# Designing a minibinder for a myosin-2 essential light chain-like protein

The target is a myosin-2 essential light chain-like protein from Malacalcyonacea.

Target sequence: MSVFSDLKIEEYREAFQLFDTVGDGKIECSESGDVIRSLDFNPASEEIKKVVIDIDPKGIKRITFEEFLPILHAVAQKCPKKPKPEEFFEGLKVFDKDGYGVVLSGELRQVLTSLGDKLTDDECDVLFREVEDKKGRINIEEFVKMVLSG

Starting binder sequence: SIKEELEEELKELREEFEDMVYYMSNRLEYMKENGDDEEDVEEYAEEFRRKFLEMGLKIIKTYARVLTN

Backbone model:
Amino acid sequence: MSVFSDLKIEEYREAFQLFDTVGDGKIECSESGDVIRSLDFNPASEEIKKVVIDIDPKGIKRITFEEFLPILHAVAQKCPKKPKPEEFFEGLKVFDKDGYGVVLSGELRQVLTSLGDKLTDDECDVLFREVEDKKGRINIEEFVKMVLSG
Amino acid sequence: SIKEELEEELKELREEFEDMVYYMSNRLEYMKENGDDEEDVEEYAEEFRRKFLEMGLKIIKTYARVLTN
């Protein structure tokens, strides 16, 4: 059973097929890295070499898509992942002393009005109106989503 | 317009932030997995945290200004 969704599997198959220049349903095992990079993974060359050498130590093997998928899976587990929204403001978690994923708007205001290119209090009022509850609390995850997508 | 200029700046900042986080977090993880010296790893982690906060604050401030214009 594949750990990838059916939609992802078809995307990966299409990329694989572009590298099958012979048209026999196979690629050189050594080409696996090129296919993986075409899918917007950004693996270290050493990680690709480790996986490929385990399967094709002499560099002569041609592999099917079904043989390629385990290689992709192994590399993807060690490959850079797209950042999640909550990771974008990891530095703000210093204000979340209780670990509930919230920060006080007053603490954010102090930072935003005091450092660098300072916001005005009016700009802070507009910013916080959408996300602040009655007790002056802001959910970090919702705040990040608003700021990054809004 | 001022609002359109801010929206363009925000789009660019969001893209730059995502690229920085993607690159630096993956570089940090690679350094840890490949046994780089712990002092070098911590120095890079501190640089990542500093850039994370700096760029995150720019995005927050620009977003607030879009809302006010």

All structures and outcomes here are computed predictions, and none has been tested experimentally.

Mutant 1. E33D ranks about level with the starting design, which remains the current lead. Neither acidic side chain makes steady contact with the target from this position in the binder's first helix, so shortening it probably matters little.

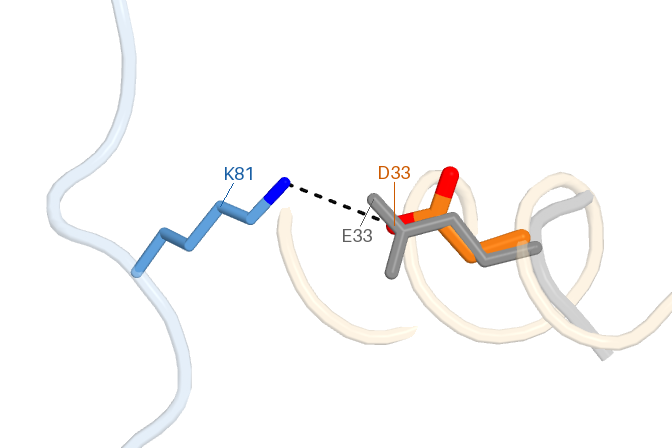
E33D, superimposed, near target K81, with the old side chain gray, the new one orange and target residues blue. The close-ups each come from a single predicted structure, whose polar contacts are dashed; some don't hold up in repeat predictions, and the text doesn't count them.

Mutant 2. A64L ranks far lower and is dropped. In the binder's second helix, A64 rests against target L119 and L127; with leucine there, no reliable bound arrangement emerges. Leucine suits these nonpolar neighbors chemically, but probably needs more room than they leave.

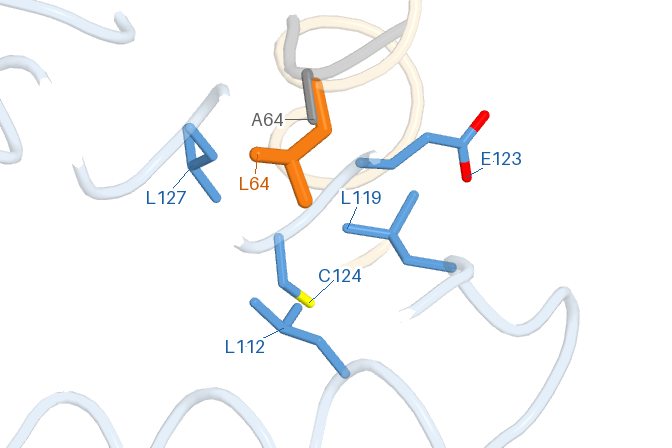
A64L, superimposed, with target L119, E123 and L127.

Mutant 3. Y22I leaves predicted affinity essentially unchanged and is not kept. Like the tyrosine, isoleucine lies against P80 in a target loop. It also reaches target P83, which binder V21 stops touching, so one nonpolar contact may simply replace another.

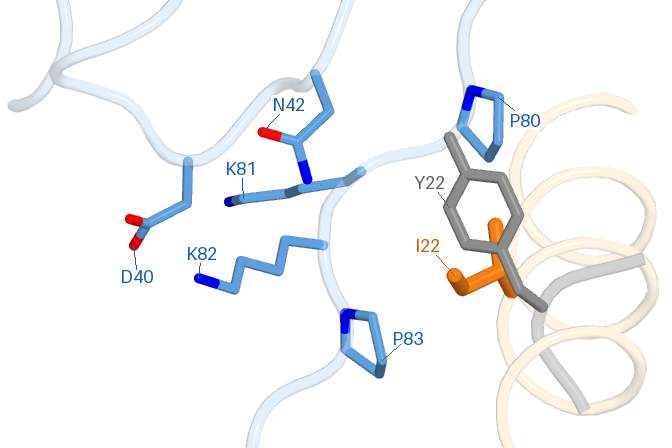
Y22I beside target P80 and P83.

Mutant 4. F48Y+F52I outperforms the starting design in silico and becomes the current lead. In the second helix, F48 had no steady partner, whereas Y48 grazes target E87. The smaller I52 keeps target E87 and F88 but gives up F89, while binder F17 and E18 gain contact with target P83. The helices may settle more comfortably, though neither substitution can be credited alone.

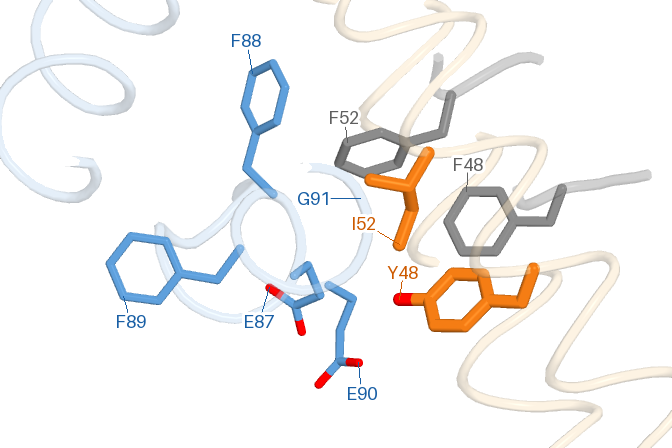
F48Y+F52I with target E87, F88 and F89.

Mutant 5. A64L+R65Y is predicted to diminish binding sharply and is discarded. No dependable complex is modelled. Tyrosine cannot reproduce the salt bridges from binder R65 to target D117 and E123, but A64L was highly damaging by itself, so the tyrosine's share is unknown.

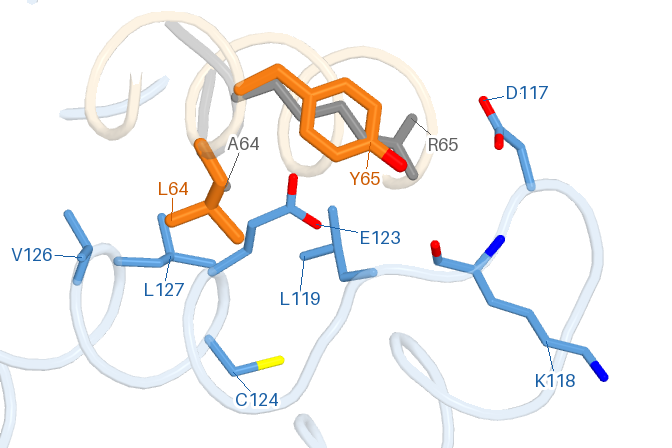
A64L+R65Y, superimposed, with target D117, L119, E123 and L127.

Mutant 6. Y22W performs much like the current lead in silico and is set aside. Binder Y22 lies along target K78, C79 and P80, whereas tryptophan meets F4, F41 and A76 and hydrogen bonds to the A76 backbone. Together with Y22I, this suggests that the position accepts varied hydrophobic side chains.

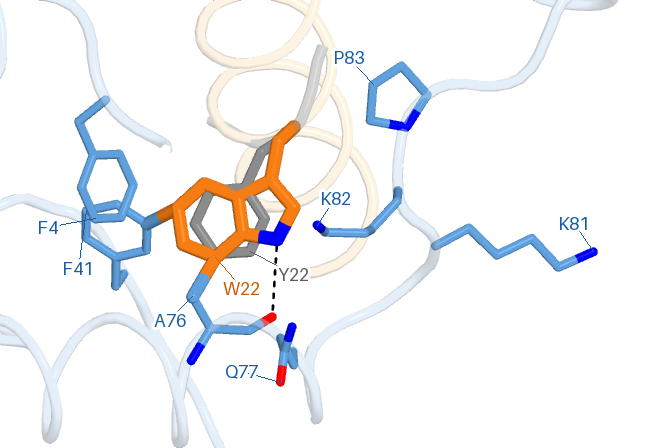
Y22W, superimposed, with target F4, F41 and A76.

Mutant 7. With I60T, the ranking hardly moves, and the current lead stays. Binder I60 sits in the second helix among target F88, L112, F143 and V147. Threonine trades F88 for L127 and keeps the rest. Its branched shape and methyl group may explain why this hydrophobic pocket tolerates it.

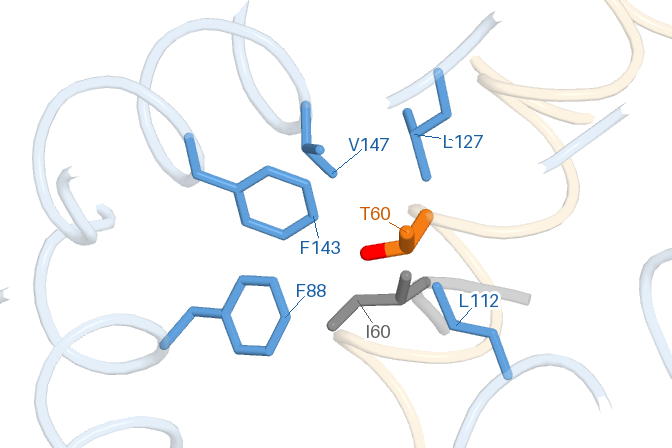
I60T among target F88, L112, L127, F143 and V147.

Mutant 8. L67S is expected to have little effect on affinity and is not adopted. Near the end of the binder's second helix, leucine leans on target V126, which serine only brushes. That peripheral contact appears dispensable.

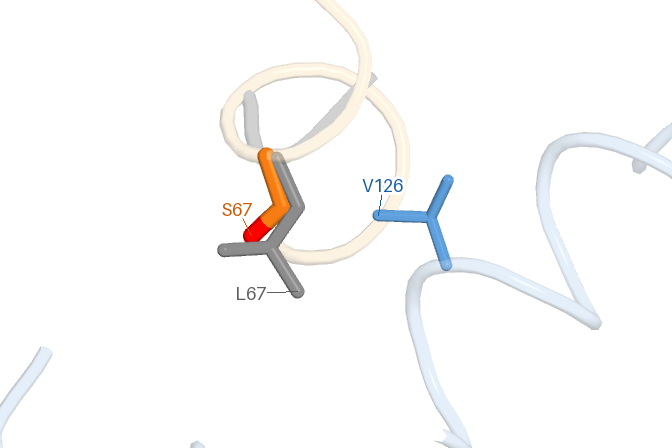
L67S, superimposed, beside target V126.

Mutant 9. L57I+K61W underperforms badly in silico and is dropped. Binder L57 rests on target V111, but isoleucine only skims V111 and L112. Binder K61 hydrogen bonds to the backbone of target L115 and D117; tryptophan lies against that loop without those bonds, and binder R65 loses its salt bridge to D117. Disrupting this polar network is a plausible cause, although the looser fit at 57 may contribute.

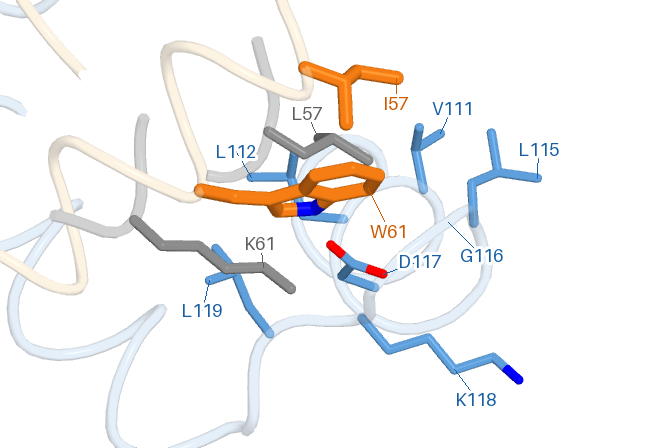
L57I+K61W with target V111, L112, L115 and D117.

Mutant 10. G56L ranks far higher and becomes the current lead. In the middle of the binder's second helix, glycine only grazes target F88, while leucine reaches lightly to F88, L92 and V144. Such light contacts do not fully explain so large a gain. Leucine may fill a hydrophobic gap, and it also favors a helix much more than glycine does.

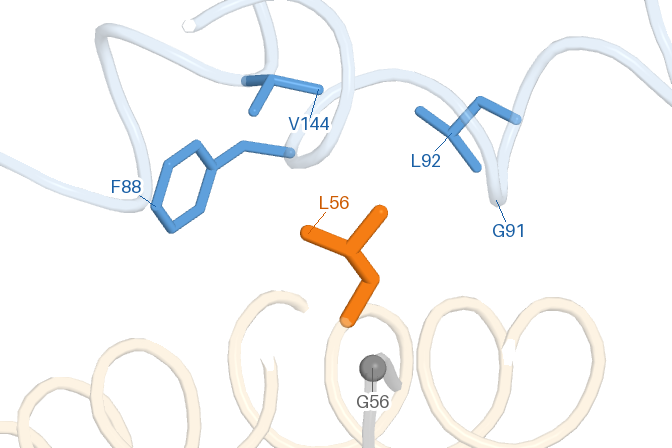
G56L with target F88, L92 and V144.

Mutant 11. Predicted affinity is lower for R65Q, so arginine stays. Binder R65 forms salt bridges with target D117 and E123, hydrogen bonds to the D117 and K118 backbone, and lies against L119. The shorter, neutral glutamine makes only faint contact with E123. This acidic patch appears to favor a long, positively charged partner.

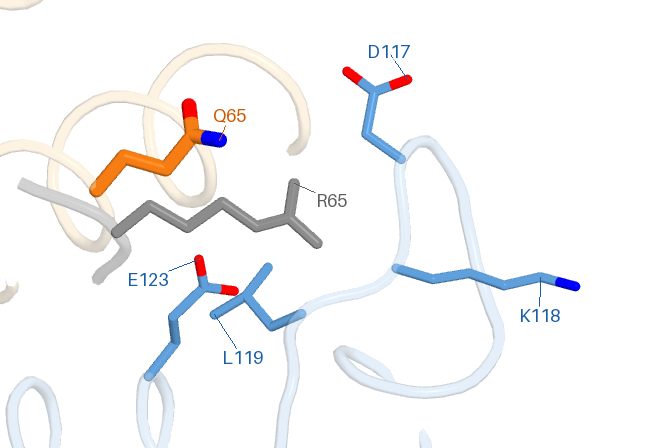
R65Q with target D117, K118, L119 and E123.

Mutant 12. E18D+K32R is expected to reduce affinity and is not kept. Both positions are in the binder's first helix. E18 lies against target F88, which the shorter aspartate scarcely reaches, and neither residue at 32 has a steady target partner. Weaker contact with F88, or aspartate's poorer helix propensity, could be responsible, but the substitutions are not tested separately.

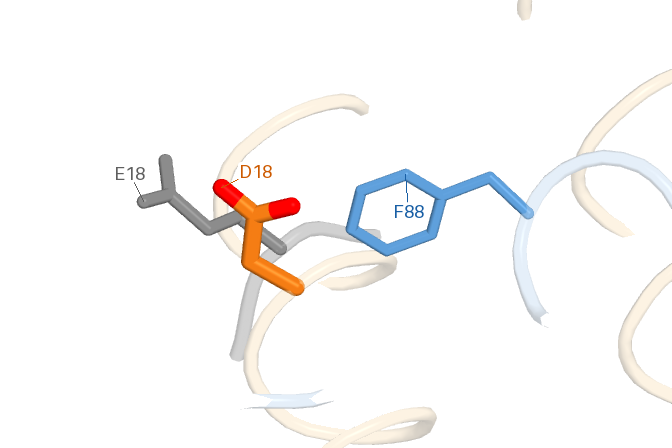
E18D beside target F88.

Mutant 13. N34S+A64S ranks alongside the current lead without replacing it. In the first helix, N34S removes only a glancing contact with target V3. Binder S64 retains target L119 and L127 and adds a hydrogen bond to the E123 backbone, while binder R65 loses its bond to the D117 backbone. Serine fits where leucine apparently cannot, supporting a size limit at 64.

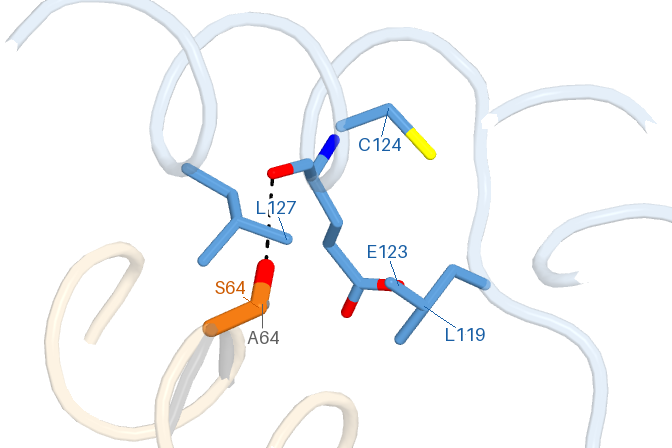
A64S with target L119, E123 and L127.

Mutant 14. F17Y+I52L is predicted to boost binding and becomes the current lead. In the first helix, Y17 preserves the phenylalanine's contacts with target F88 and L148 and adds a hydrogen bond to the F88 backbone. Binder I52, by now against target E90 and G91, gives way to a leucine touching only E90, and binder I60 gains target L92. The new hydrogen bond is an attractive explanation, but the pair shares the credit.

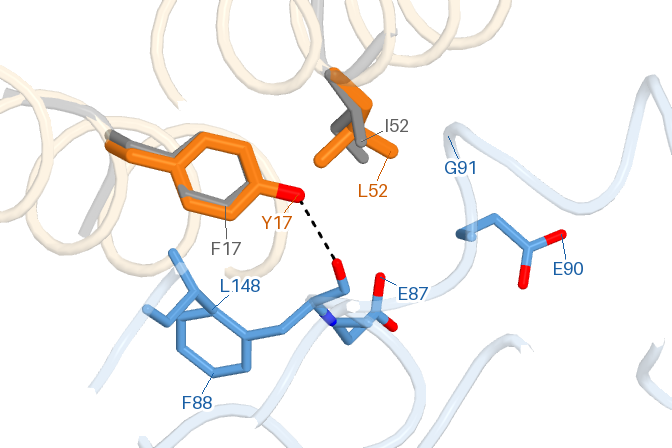
F17Y+I52L with target F88, E90, G91 and L148.

Mutant 15. L53H brings no clear change in predicted affinity and is set aside. In the second helix, L53 sits against target G91; histidine instead hydrogen bonds to that residue's backbone and touches target F95. The cost of taking a polar group out of water may offset the new bond.

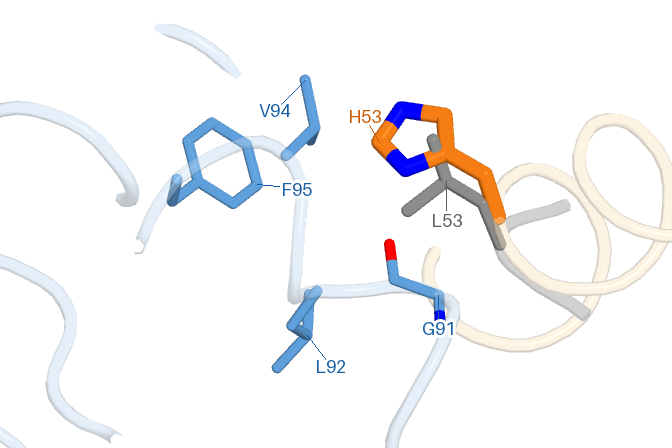
L53H with target G91 and F95.

Mutant 16. L52Y+I60D ranks far lower and is discarded. Before the change, binder L52 touches target E90 and binder I60 nestles among target L92, L112, F143 and V147; afterward, no trustworthy complex is modelled. Burying a charge in a pocket that accepted neutral threonine is the likely problem, though the bulkier Y52 cannot be excluded.

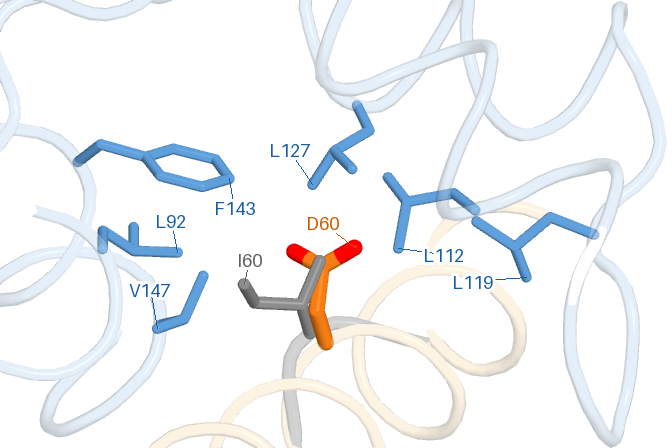
I60D, superimposed, among target L92, L112, F143 and V147.

Mutant 17. R14I matches the current lead in silico and is not carried forward. From the first helix, R14 hydrogen bonds to the backbone of target V147 and L148 and touches L148 and S149. Isoleucine retains only nonpolar contact with L148, suggesting that those bonds add little, perhaps because water competes for them.

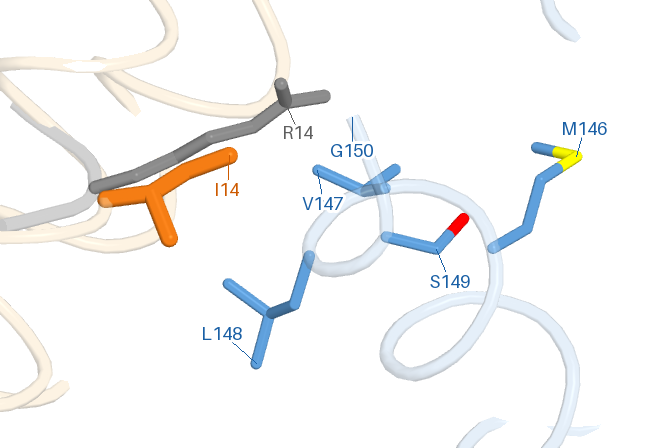
R14I with target V147, L148 and S149.

The best design overall is mutant 14, which ranks far higher than the start and has a confidently predicted interface. Relative to the start, it carries F17Y+F48Y+F52L+G56L.

Final binder sequence: SIKEELEEELKELREEYEDMVYYMSNRLEYMKENGDDEEDVEEYAEEYRRKLLEMLLKIIKTYARVLTN

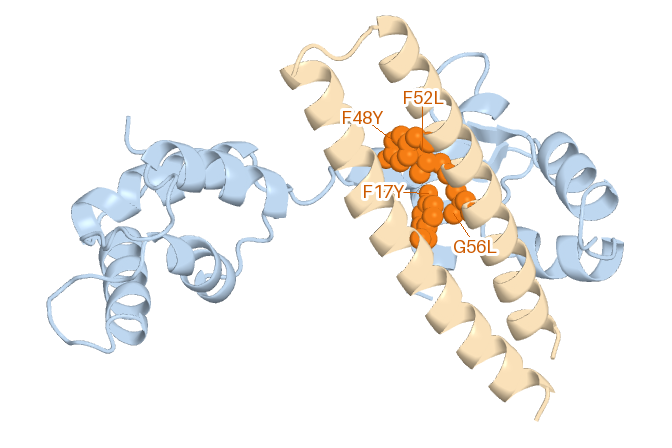
The final complex, with the target pale blue, the binder pale orange and side chains that differ from the start as orange spheres.

The predictions favor a binder whose second helix lays nonpolar side chains along the target's hydrophobic surface. Leucine at binder position 56, facing target L92 and V144, gives the clearest single gain. Binder position 60 suits an uncharged, branched residue near target L112, F143 and V147, and position 64 needs a small one, such as alanine or serine, against target L119 and L127. Binder I59 and Y63, never varied, extend this surface around target V147.

Around that core, the predictions favor binder R65 for target D117 and E123. With less certainty, because they changed only in pairs, they favor binder K61 for the target's L115 to D117 backbone, L57 for target V111, Y17 and E18 for target F88, Y48 for target E87, and L52 for target E90. Binder positions 14, 22, 33, 34, 53 and 67 tolerate the substitutions tried. The changes to avoid are bulk at 64 and loss of the positive charge at 65, and probably also a negative charge at 60 or a large aromatic at 61.